# An antibody Fv against a MazG-like protein

The target, an NTP pyrophosphohydrolase MazG-like domain-containing protein from Bacilli: MSNLKDHQAWLKEFYEGRGWYQYPTFIHLNFVTEEVGELSRAVRTLEIGRDHPGEAKKTHEELMDNLEEELADVLDQVLMISSKYDVNPETLLKRSEVKLTKRFKPLEKSVTSSSKI

The starting antibody Fv: VH: EVQLQESGPSLVKPSQTLSLTCSVTGDSKTSYKYSWIRKFPGNKLEYMGYIFDNGITDYHPSLKSRISITRDTSKNQYYLQLNSVTTEDTATYYCASGVLRVWGAGTTVTVSS VL: DIVLTQSPATLSVTPGDSVSLSCRASQSVLTNLHWYQQKSHESPRLLIKYAKELMSGIPSRFSGSGSGTDFTLSINSVETEDFGMYFCQQNTDGRVTFGGGTKLEIK

Structure prediction before any mutation:
């Protein structure tokens, strides 16, 4: 499994080499929006878009390859914004885990107790 | 920390191929590419090209027809070949890592009959 | 290609003088402009990245300023160890170019 921290560092250097890292953060946020749009199109095509007027049909494999590409692009943009604010990817993962475990506690089904009741 | 050292011949005859080696020591998980740069007599610097850590290359357009950058990952070495050299290729040659933050010591190559 | 023009070509000073070196880009590079020092028989050393960010271990007498097309490297109270070549470098769109250099020499 690729280490997200290592990929974030690699990606920052790639962006620096292109002169892209120094763009203001609102530009990077615009990149996120663009990639989410591409991801949305990829999901729609895979799930419901069988016919496109004027375009050749794509195989399921080709659609999955494109979906993976768009997912990776969104992830990369999030990692770059995080880098601009010195946020480690592991911090993001931990924050999500803490939030979810606090919000959703284990339950005995009171429905099962009342219906088995 | 990354350290770089160039090696190769100091004298090459015109029309021959110049071949240089960049030896990389230390561990650089963050180095995404390695570049070759040369400094001409008169202190002019020219960026020649690079190779990414996945092997993909890109070259300065003026050199594209005669330059090749390759690597041997098992030896952690990067190579420059420059074909059909002329006296205009006389320079000090450097390799550098990443966004040019770490440079080798340089090796001077003279192209002369 | 973005051309970087450095001036003056040579700057002769006495230790203790303060100096400014100019780098002008043919089109905007935003803040993607970096400064290197190269002393005799040494490889280039990165002094300042992104126009004004001083690298670790570089004396505070060095500073950089500018954005877009006009950039300046300043040295307050030049020391004997500062003499050598200074180059600016840009990497917009991944295309690296260097300035022609300024030679800082003892008067």

The site runs along a helical stretch from Lys5 to Arg18 and into a loop bearing Gly19, Trp20, Gln22 and Tyr23. Target residues have no prefix, while the antibody's heavy and light chains take H: and L:, each numbered sequentially. Nothing is measured in a lab: the structures are predicted, and each effect is judged by a computed score for the interface. Every candidate is built on and compared with the current lead, the best design so far.

## The heavy chain along the helix

What do H:Thr30→Trp, H:Tyr32→Trp, H:Lys33→Trp and L:Arg95→Glu do together? H:Thr30 grazes Glu13, H:Tyr32 lies against Trp10, Glu13 and Phe14, and the other two have no steady contact.

The candidate is superior by the score and becomes the current lead. H:Trp30 reaches Asp6 and Ala9, and H:Trp32 covers Ala9, Trp10 and Glu13. H:Trp33 spans Glu13, Phe14, Gly17 and Arg18, while L:Glu95 stays out of contact. Salt bridges form from H:Asp58 to Arg18 and H:Arg101 to Glu13. Broader coverage of the helix probably helps, though no single replacement can take the credit.

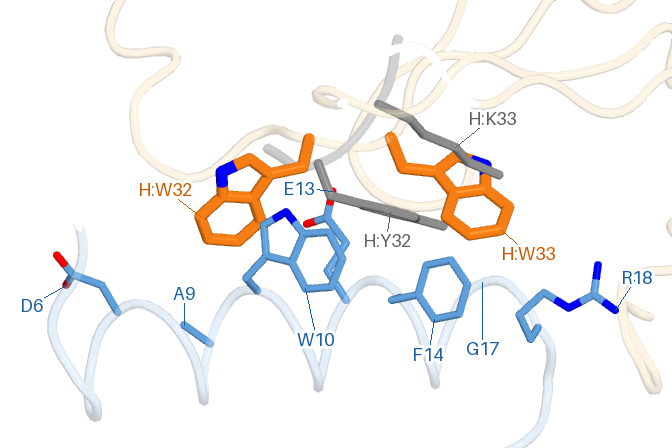
H:Tyr32→Trp and H:Lys33→Trp near Trp10, Glu13 and Phe14, with old side chains gray, new ones orange and target residues blue. These views use one predicted model apiece and draw its polar contacts as dashes; the description keeps to bonds found in a majority of the models.

What about the reversal H:Trp32→Tyr? The tryptophan touches Ala9, Trp10 and Glu13, with a backbone hydrogen bond to Glu13.

This is computed to be favorable and is carried forward. Tyrosine gives up Ala9 but keeps the rest, and H:Asn54 now meets Trp10. The smaller ring may fit better between the neighboring tryptophans.

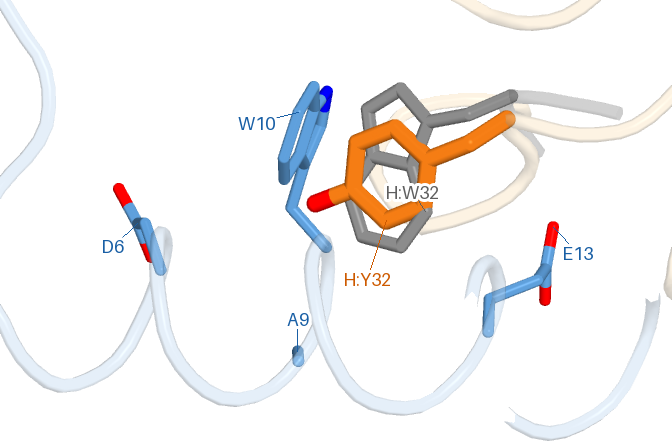
H:Trp32→Tyr beside Ala9, Trp10 and Glu13.

How do H:Asn54→Gly and H:Gly98→Lys fare? The asparagine rests on Trp10, and the glycine only brushes Glu13.

By the score the pair is superior, giving a new current lead. H:Gly54 has no steady contact, and H:Lys98 hardly meets Glu13. Elsewhere, H:Trp30 gains Lys5, H:Phe52 gains Glu13 and H:Ile56 gains Phe14. Glycine may let CDR-H2 settle, or lysine may complement the nearby glutamates, but the two effects cannot be separated.

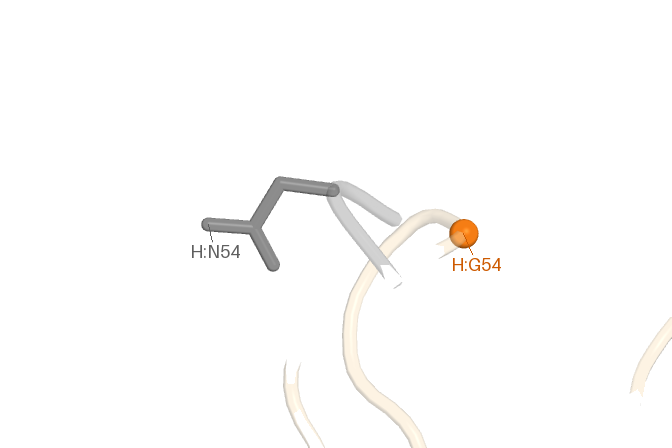
H:Asn54→Gly, with the old binder laid onto the new pose and no target residue near enough to draw.

What follows from H:Trp30→Lys, H:Trp33→Met, H:Asp53→Tyr and H:Lys98→His? The tryptophans cover Lys5, Asp6 and Ala9, and Glu13, Phe14, Gly17 and Arg18, respectively. H:Asp53 hydrogen-bonds to Trp10, and H:Lys98 skims Glu13.

The result is computed to be strongly unfavorable. H:Lys30 leaves its patch, and H:Met33 retains only Gly17 and a backbone bond to Glu13. H:Tyr53 still engages Trp10, and H:His98 remains marginal. Losing both broad rings is a likely cause.

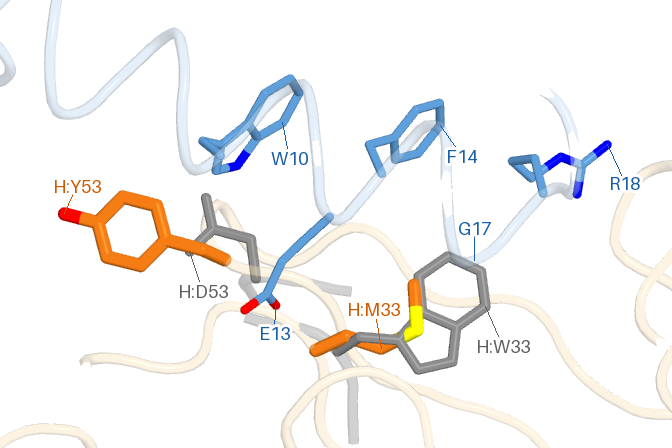
H:Trp33→Met and H:Asp53→Tyr near Trp10, Glu13, Phe14 and Gly17.

What happens with H:Tyr32→Asn, H:Phe52→Lys, H:Asp58→Glu and H:Arg101→Asn? Both rings lie on Trp10 and Glu13, with H:Phe52 also on Phe14. H:Asp58 pairs with Arg18, and H:Arg101 now pairs with Glu16.

This candidate is far inferior by the score, and the prediction cannot place it reliably. Polar side chains plausibly make poor partners for the aromatic Trp10 and Phe14, though a salt bridge is removed too.

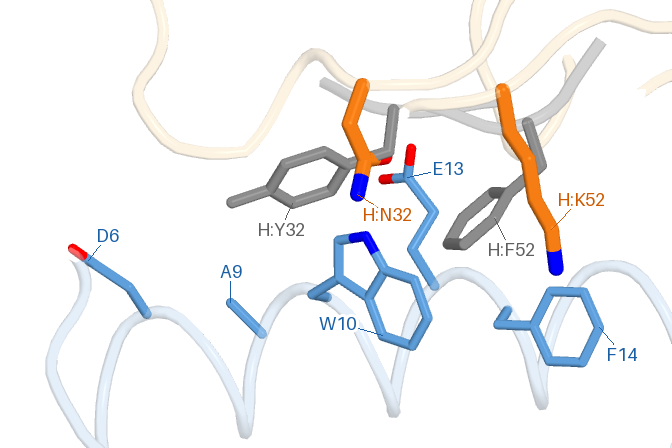
H:Tyr32→Asn and H:Phe52→Lys near Trp10, Glu13 and Phe14, with the candidate laid onto the current lead's pose.

## Around the helix end and the loop

How does the interface respond to L:Tyr50→Leu and L:Asp93→Ile? The tyrosine hydrogen-bonds to Glu16 and touches Gln22. The aspartate has backbone hydrogen bonds with Arg18 and also bonds to Trp20.

The pair is computed to be unfavorable. Leucine keeps Gln22 and isoleucine keeps the backbone-to-backbone link with Arg18, but their other bonds vanish, as does the H:Arg101 bridge to Glu16. Hydrocarbon side chains cannot hydrogen-bond, which probably matters on this polar patch.

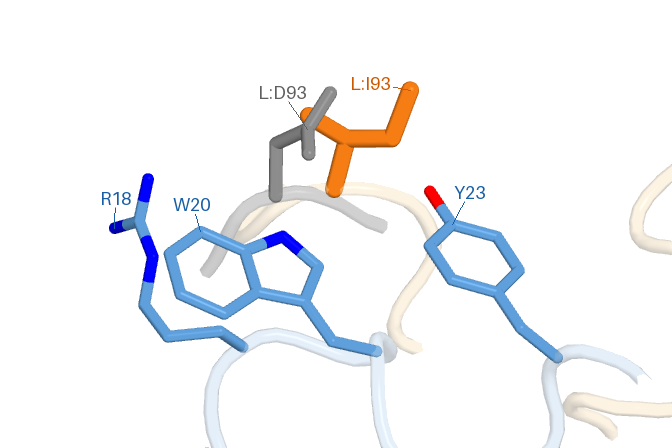
L:Asp93→Ile beside Arg18, Trp20 and Tyr23.

What comes of H:Tyr32→Phe, H:Phe52→Gln, L:Tyr50→Asn and L:Gly94→Ala? The heavy-chain rings share Trp10 and Glu13, L:Tyr50 meets Glu16 and Gln22, and L:Gly94 bonds backbone to backbone with Arg18.

The score rates this far inferior, and no dependable pose emerges. Removing the rings at H:52 and L:50 may undermine both halves of the site, but the subtler replacements could also contribute.

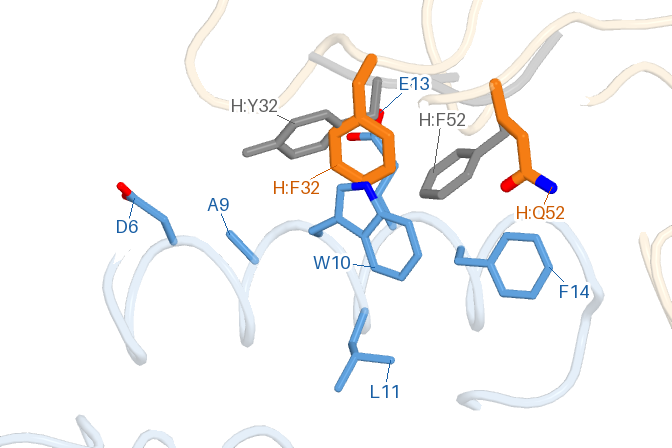
H:Tyr32→Phe and H:Phe52→Gln near Trp10, Glu13 and Phe14, with the candidate laid onto the current lead's pose.

## CDR-H1 and its neighbors

What does H:Trp30→Tyr do alone? The tryptophan lies over Lys5, Asp6 and Ala9 and hydrogen-bonds to Asp6.

The score is essentially level, so the current lead stays. Tyrosine loses Lys5 but preserves the rest. Either ring, with its hydrogen-bond donor, appears to serve here.

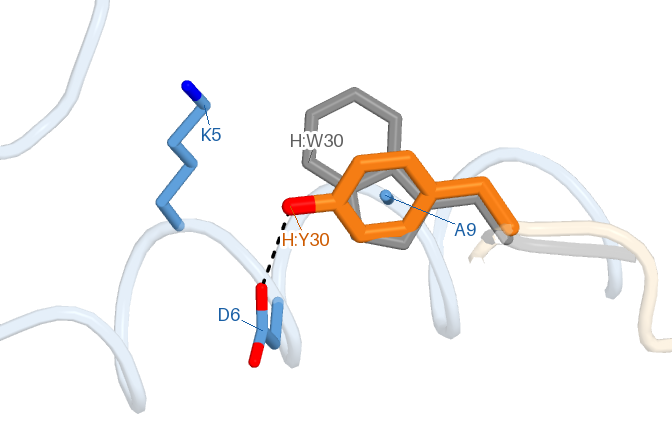
H:Trp30→Tyr beside Lys5, Asp6 and Ala9.

And H:Trp33→Asn alone? This tryptophan stretches over Glu13, Phe14, Gly17 and Arg18, with a backbone bond to Glu13.

Asparagine is inferior by the score. It holds only Glu13, backbone bond included, and H:Trp30 loses Lys5, Ala9 and its bond to Asp6. The large ring therefore seems both to cover the helix and to steady the rest of CDR-H1.

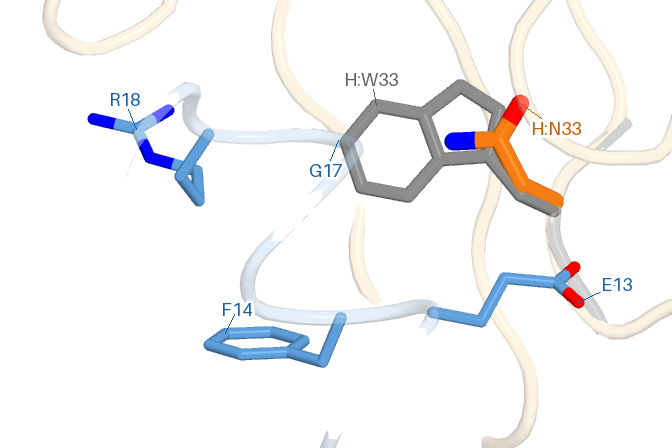
H:Trp33→Asn facing Glu13, Phe14, Gly17 and Arg18.

Where do H:Phe52→His, H:Asp53→Gly, L:Tyr50→Lys and L:Asp93→Met take the design? H:Phe52 sits on Trp10, Glu13 and Phe14. The others hydrogen-bond to Trp10, to Glu16, and to Arg18 and Trp20, respectively.

The combination is computed to be highly unfavorable, with its placement left uncertain. Disturbing anchors across both chains is a plausible cause, but no one replacement can be blamed.

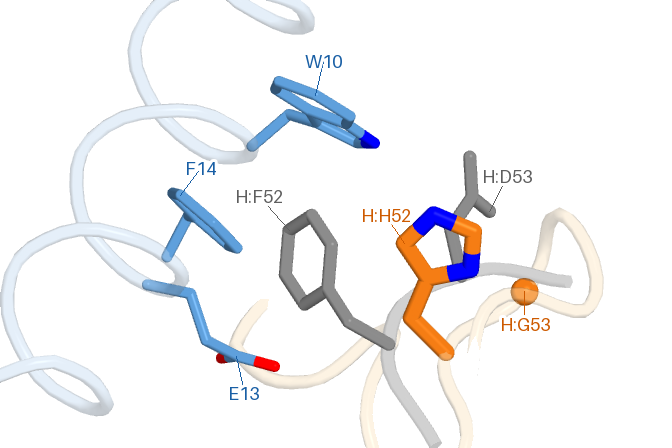
H:Phe52→His and H:Asp53→Gly near Trp10, Glu13 and Phe14, with the candidate laid onto the current lead's pose.

What is the effect of H:Trp33→Glu with the reversions H:Trp30→Thr, H:Gly54→Asn and H:Lys98→Gly? The tryptophans contact the helix from Lys5 to Arg18, H:Gly54 has no steady partner, and H:Lys98 grazes Glu13.

By the score, this candidate is inferior. H:Glu33 forms a salt bridge with Arg18, but H:Asp58 loses its own. H:Thr30 makes no steady contact, and positions 54 and 98 barely reach the target. Exchanging one charge pair for another apparently does not make up for the lost packing.

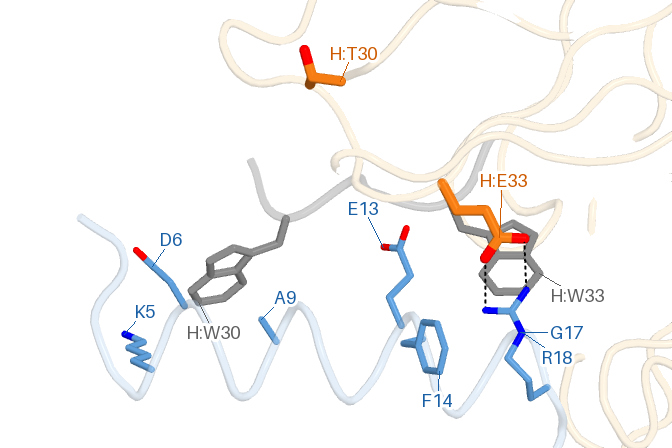
H:Trp33→Glu and H:Trp30→Thr along Asp6, Ala9, Glu13, Phe14 and Arg18.

How do H:Trp33→Val and L:Thr31→Tyr compare? The tryptophan covers Glu13, Phe14, Gly17 and Arg18, and the threonine hydrogen-bonds to Gln22.

Together they are computed to be very unfavorable. Valine keeps only the backbone bond to Glu13, tyrosine scarcely reaches Gln22, and H:Ile56 leaves Phe14. Valine is probably too small to cover the helix, while tyrosine may be too long for threonine's bond.

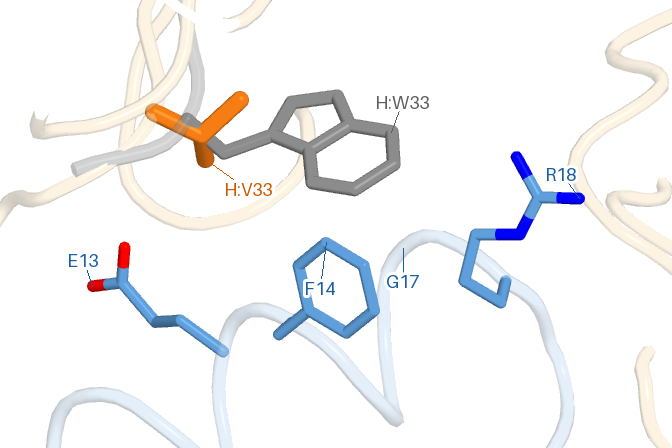
H:Trp33→Val facing Glu13, Phe14, Gly17 and Arg18.

## CDR-H3 and the surrounding contacts

What does H:Val99→Trp change? The valine nestles against Glu13, Glu16 and Gly17.

Tryptophan proves inferior by the score. It retains Glu16 and Gly17 but loses Glu13, suggesting that a compact side chain fits this spot better.

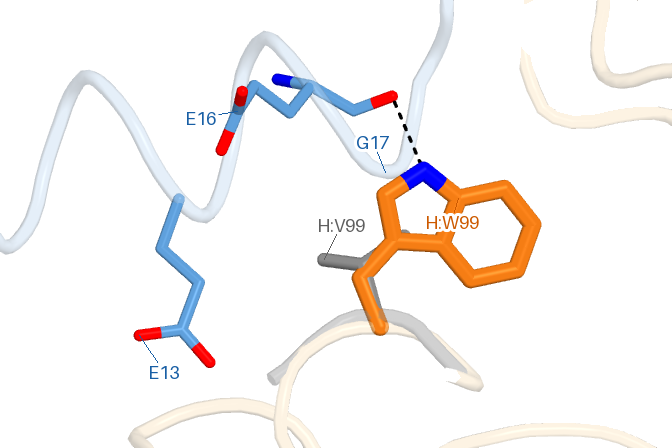
H:Val99→Trp beside Glu13, Glu16 and Gly17.

What results from H:Arg101→His and L:Leu30→Ala? The arginine forms a salt bridge with Glu16, and the leucine leans on Tyr23.

The computed effect is sharply unfavorable. Neither new residue holds a steady contact, the pose shifts, and H:Trp30 and H:Ile56 lose contacts too. Histidine is shorter and mostly uncharged, and alanine offers little surface, so either may loosen the fit.

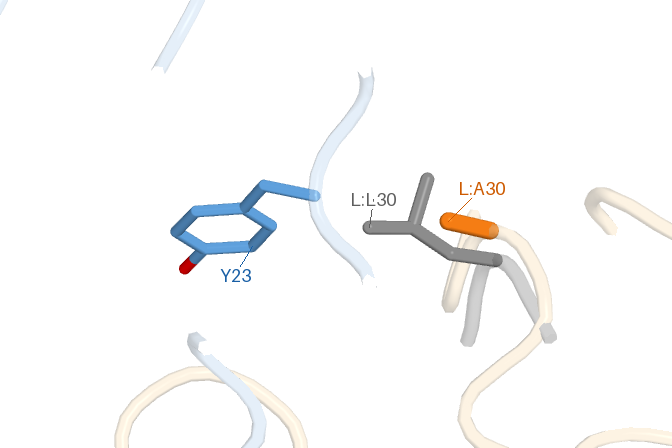
L:Leu30→Ala beside Tyr23.

What about H:Trp33→Thr, H:Tyr50→Gln, H:Arg101→His and L:Asn32→Tyr? H:Trp33 covers the helix, H:Tyr50 hydrogen-bonds to Arg18, and H:Arg101 pairs with Glu16. L:Asn32 bonds to the Gly19 backbone and touches Gln22.

This set is far inferior by the score and yields no trustworthy pose. Lost packing, lost polar bonds and crowding near Gly19 are all possible causes.

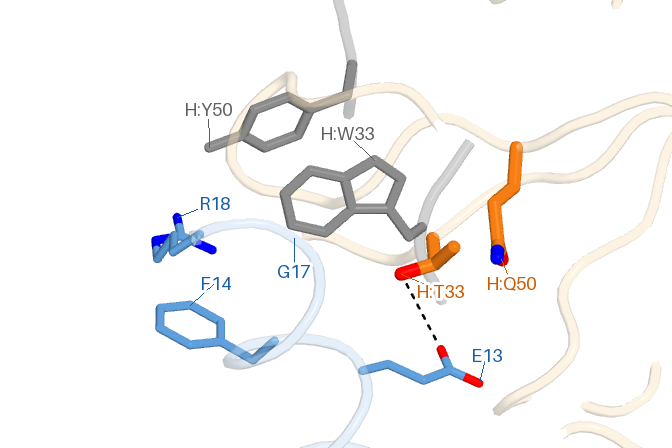
H:Trp33→Thr and H:Tyr50→Gln near Glu13, Phe14, Gly17 and Arg18, with the candidate laid onto the current lead's pose.

## What the target asks of a binder

The best design is the third candidate, which carries H:Thr30→Trp, H:Lys33→Trp, H:Asn54→Gly, H:Gly98→Lys and L:Arg95→Glu. It is far superior to the start by the score, and its interface is predicted with moderate confidence.

Its sequence: VH: EVQLQESGPSLVKPSQTLSLTCSVTGDSKWSYWYSWIRKFPGNKLEYMGYIFDGGITDYHPSLKSRISITRDTSKNQYYLQLNSVTTEDTATYYCASKVLRVWGAGTTVTVSS VL: DIVLTQSPATLSVTPGDSVSLSCRASQSVLTNLHWYQQKSHESPRLLIKYAKELMSGIPSRFSGSGSGTDFTLSINSVETEDFGMYFCQQNTDGEVTFGGGTKLEIK

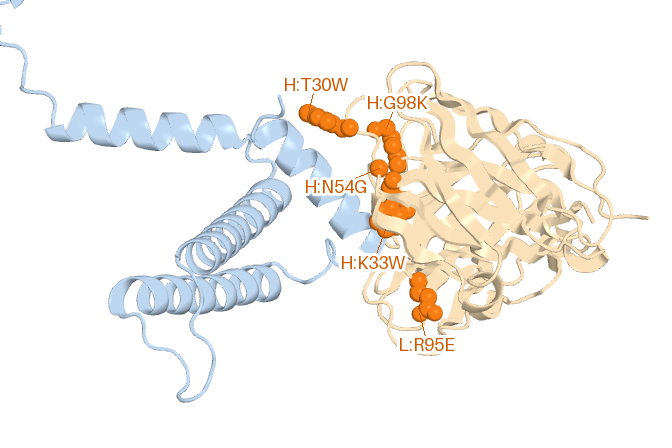
The final complex, with the target pale blue, the binder pale orange and side chains that differ from the start as orange spheres.

The predictions favor aromatic coverage of the helix: tryptophan or tyrosine at H:30 over Asp6 and Ala9, tyrosine at H:32 on Trp10 and Glu13, and tryptophan at H:33 across Glu13, Phe14, Gly17 and Arg18. At H:99 they prefer compact valine to tryptophan.

Evidence from combined replacements, which is less specific, supports keeping H:Phe52 on Trp10 and Phe14, L:Leu30 on Tyr23, and the salt bridges from H:Arg101 to Glu16 and H:Asp58 to Arg18. It also favors hydrogen-bonding residues around the helix end and loop, notably L:Thr31, L:Asn32, L:Tyr50 and L:Asp93.

The predictions argue against shrinking H:Trp33, trading the helix-facing rings for polar side chains, and replacing the light chain's hydrogen-bonding groups with hydrocarbon.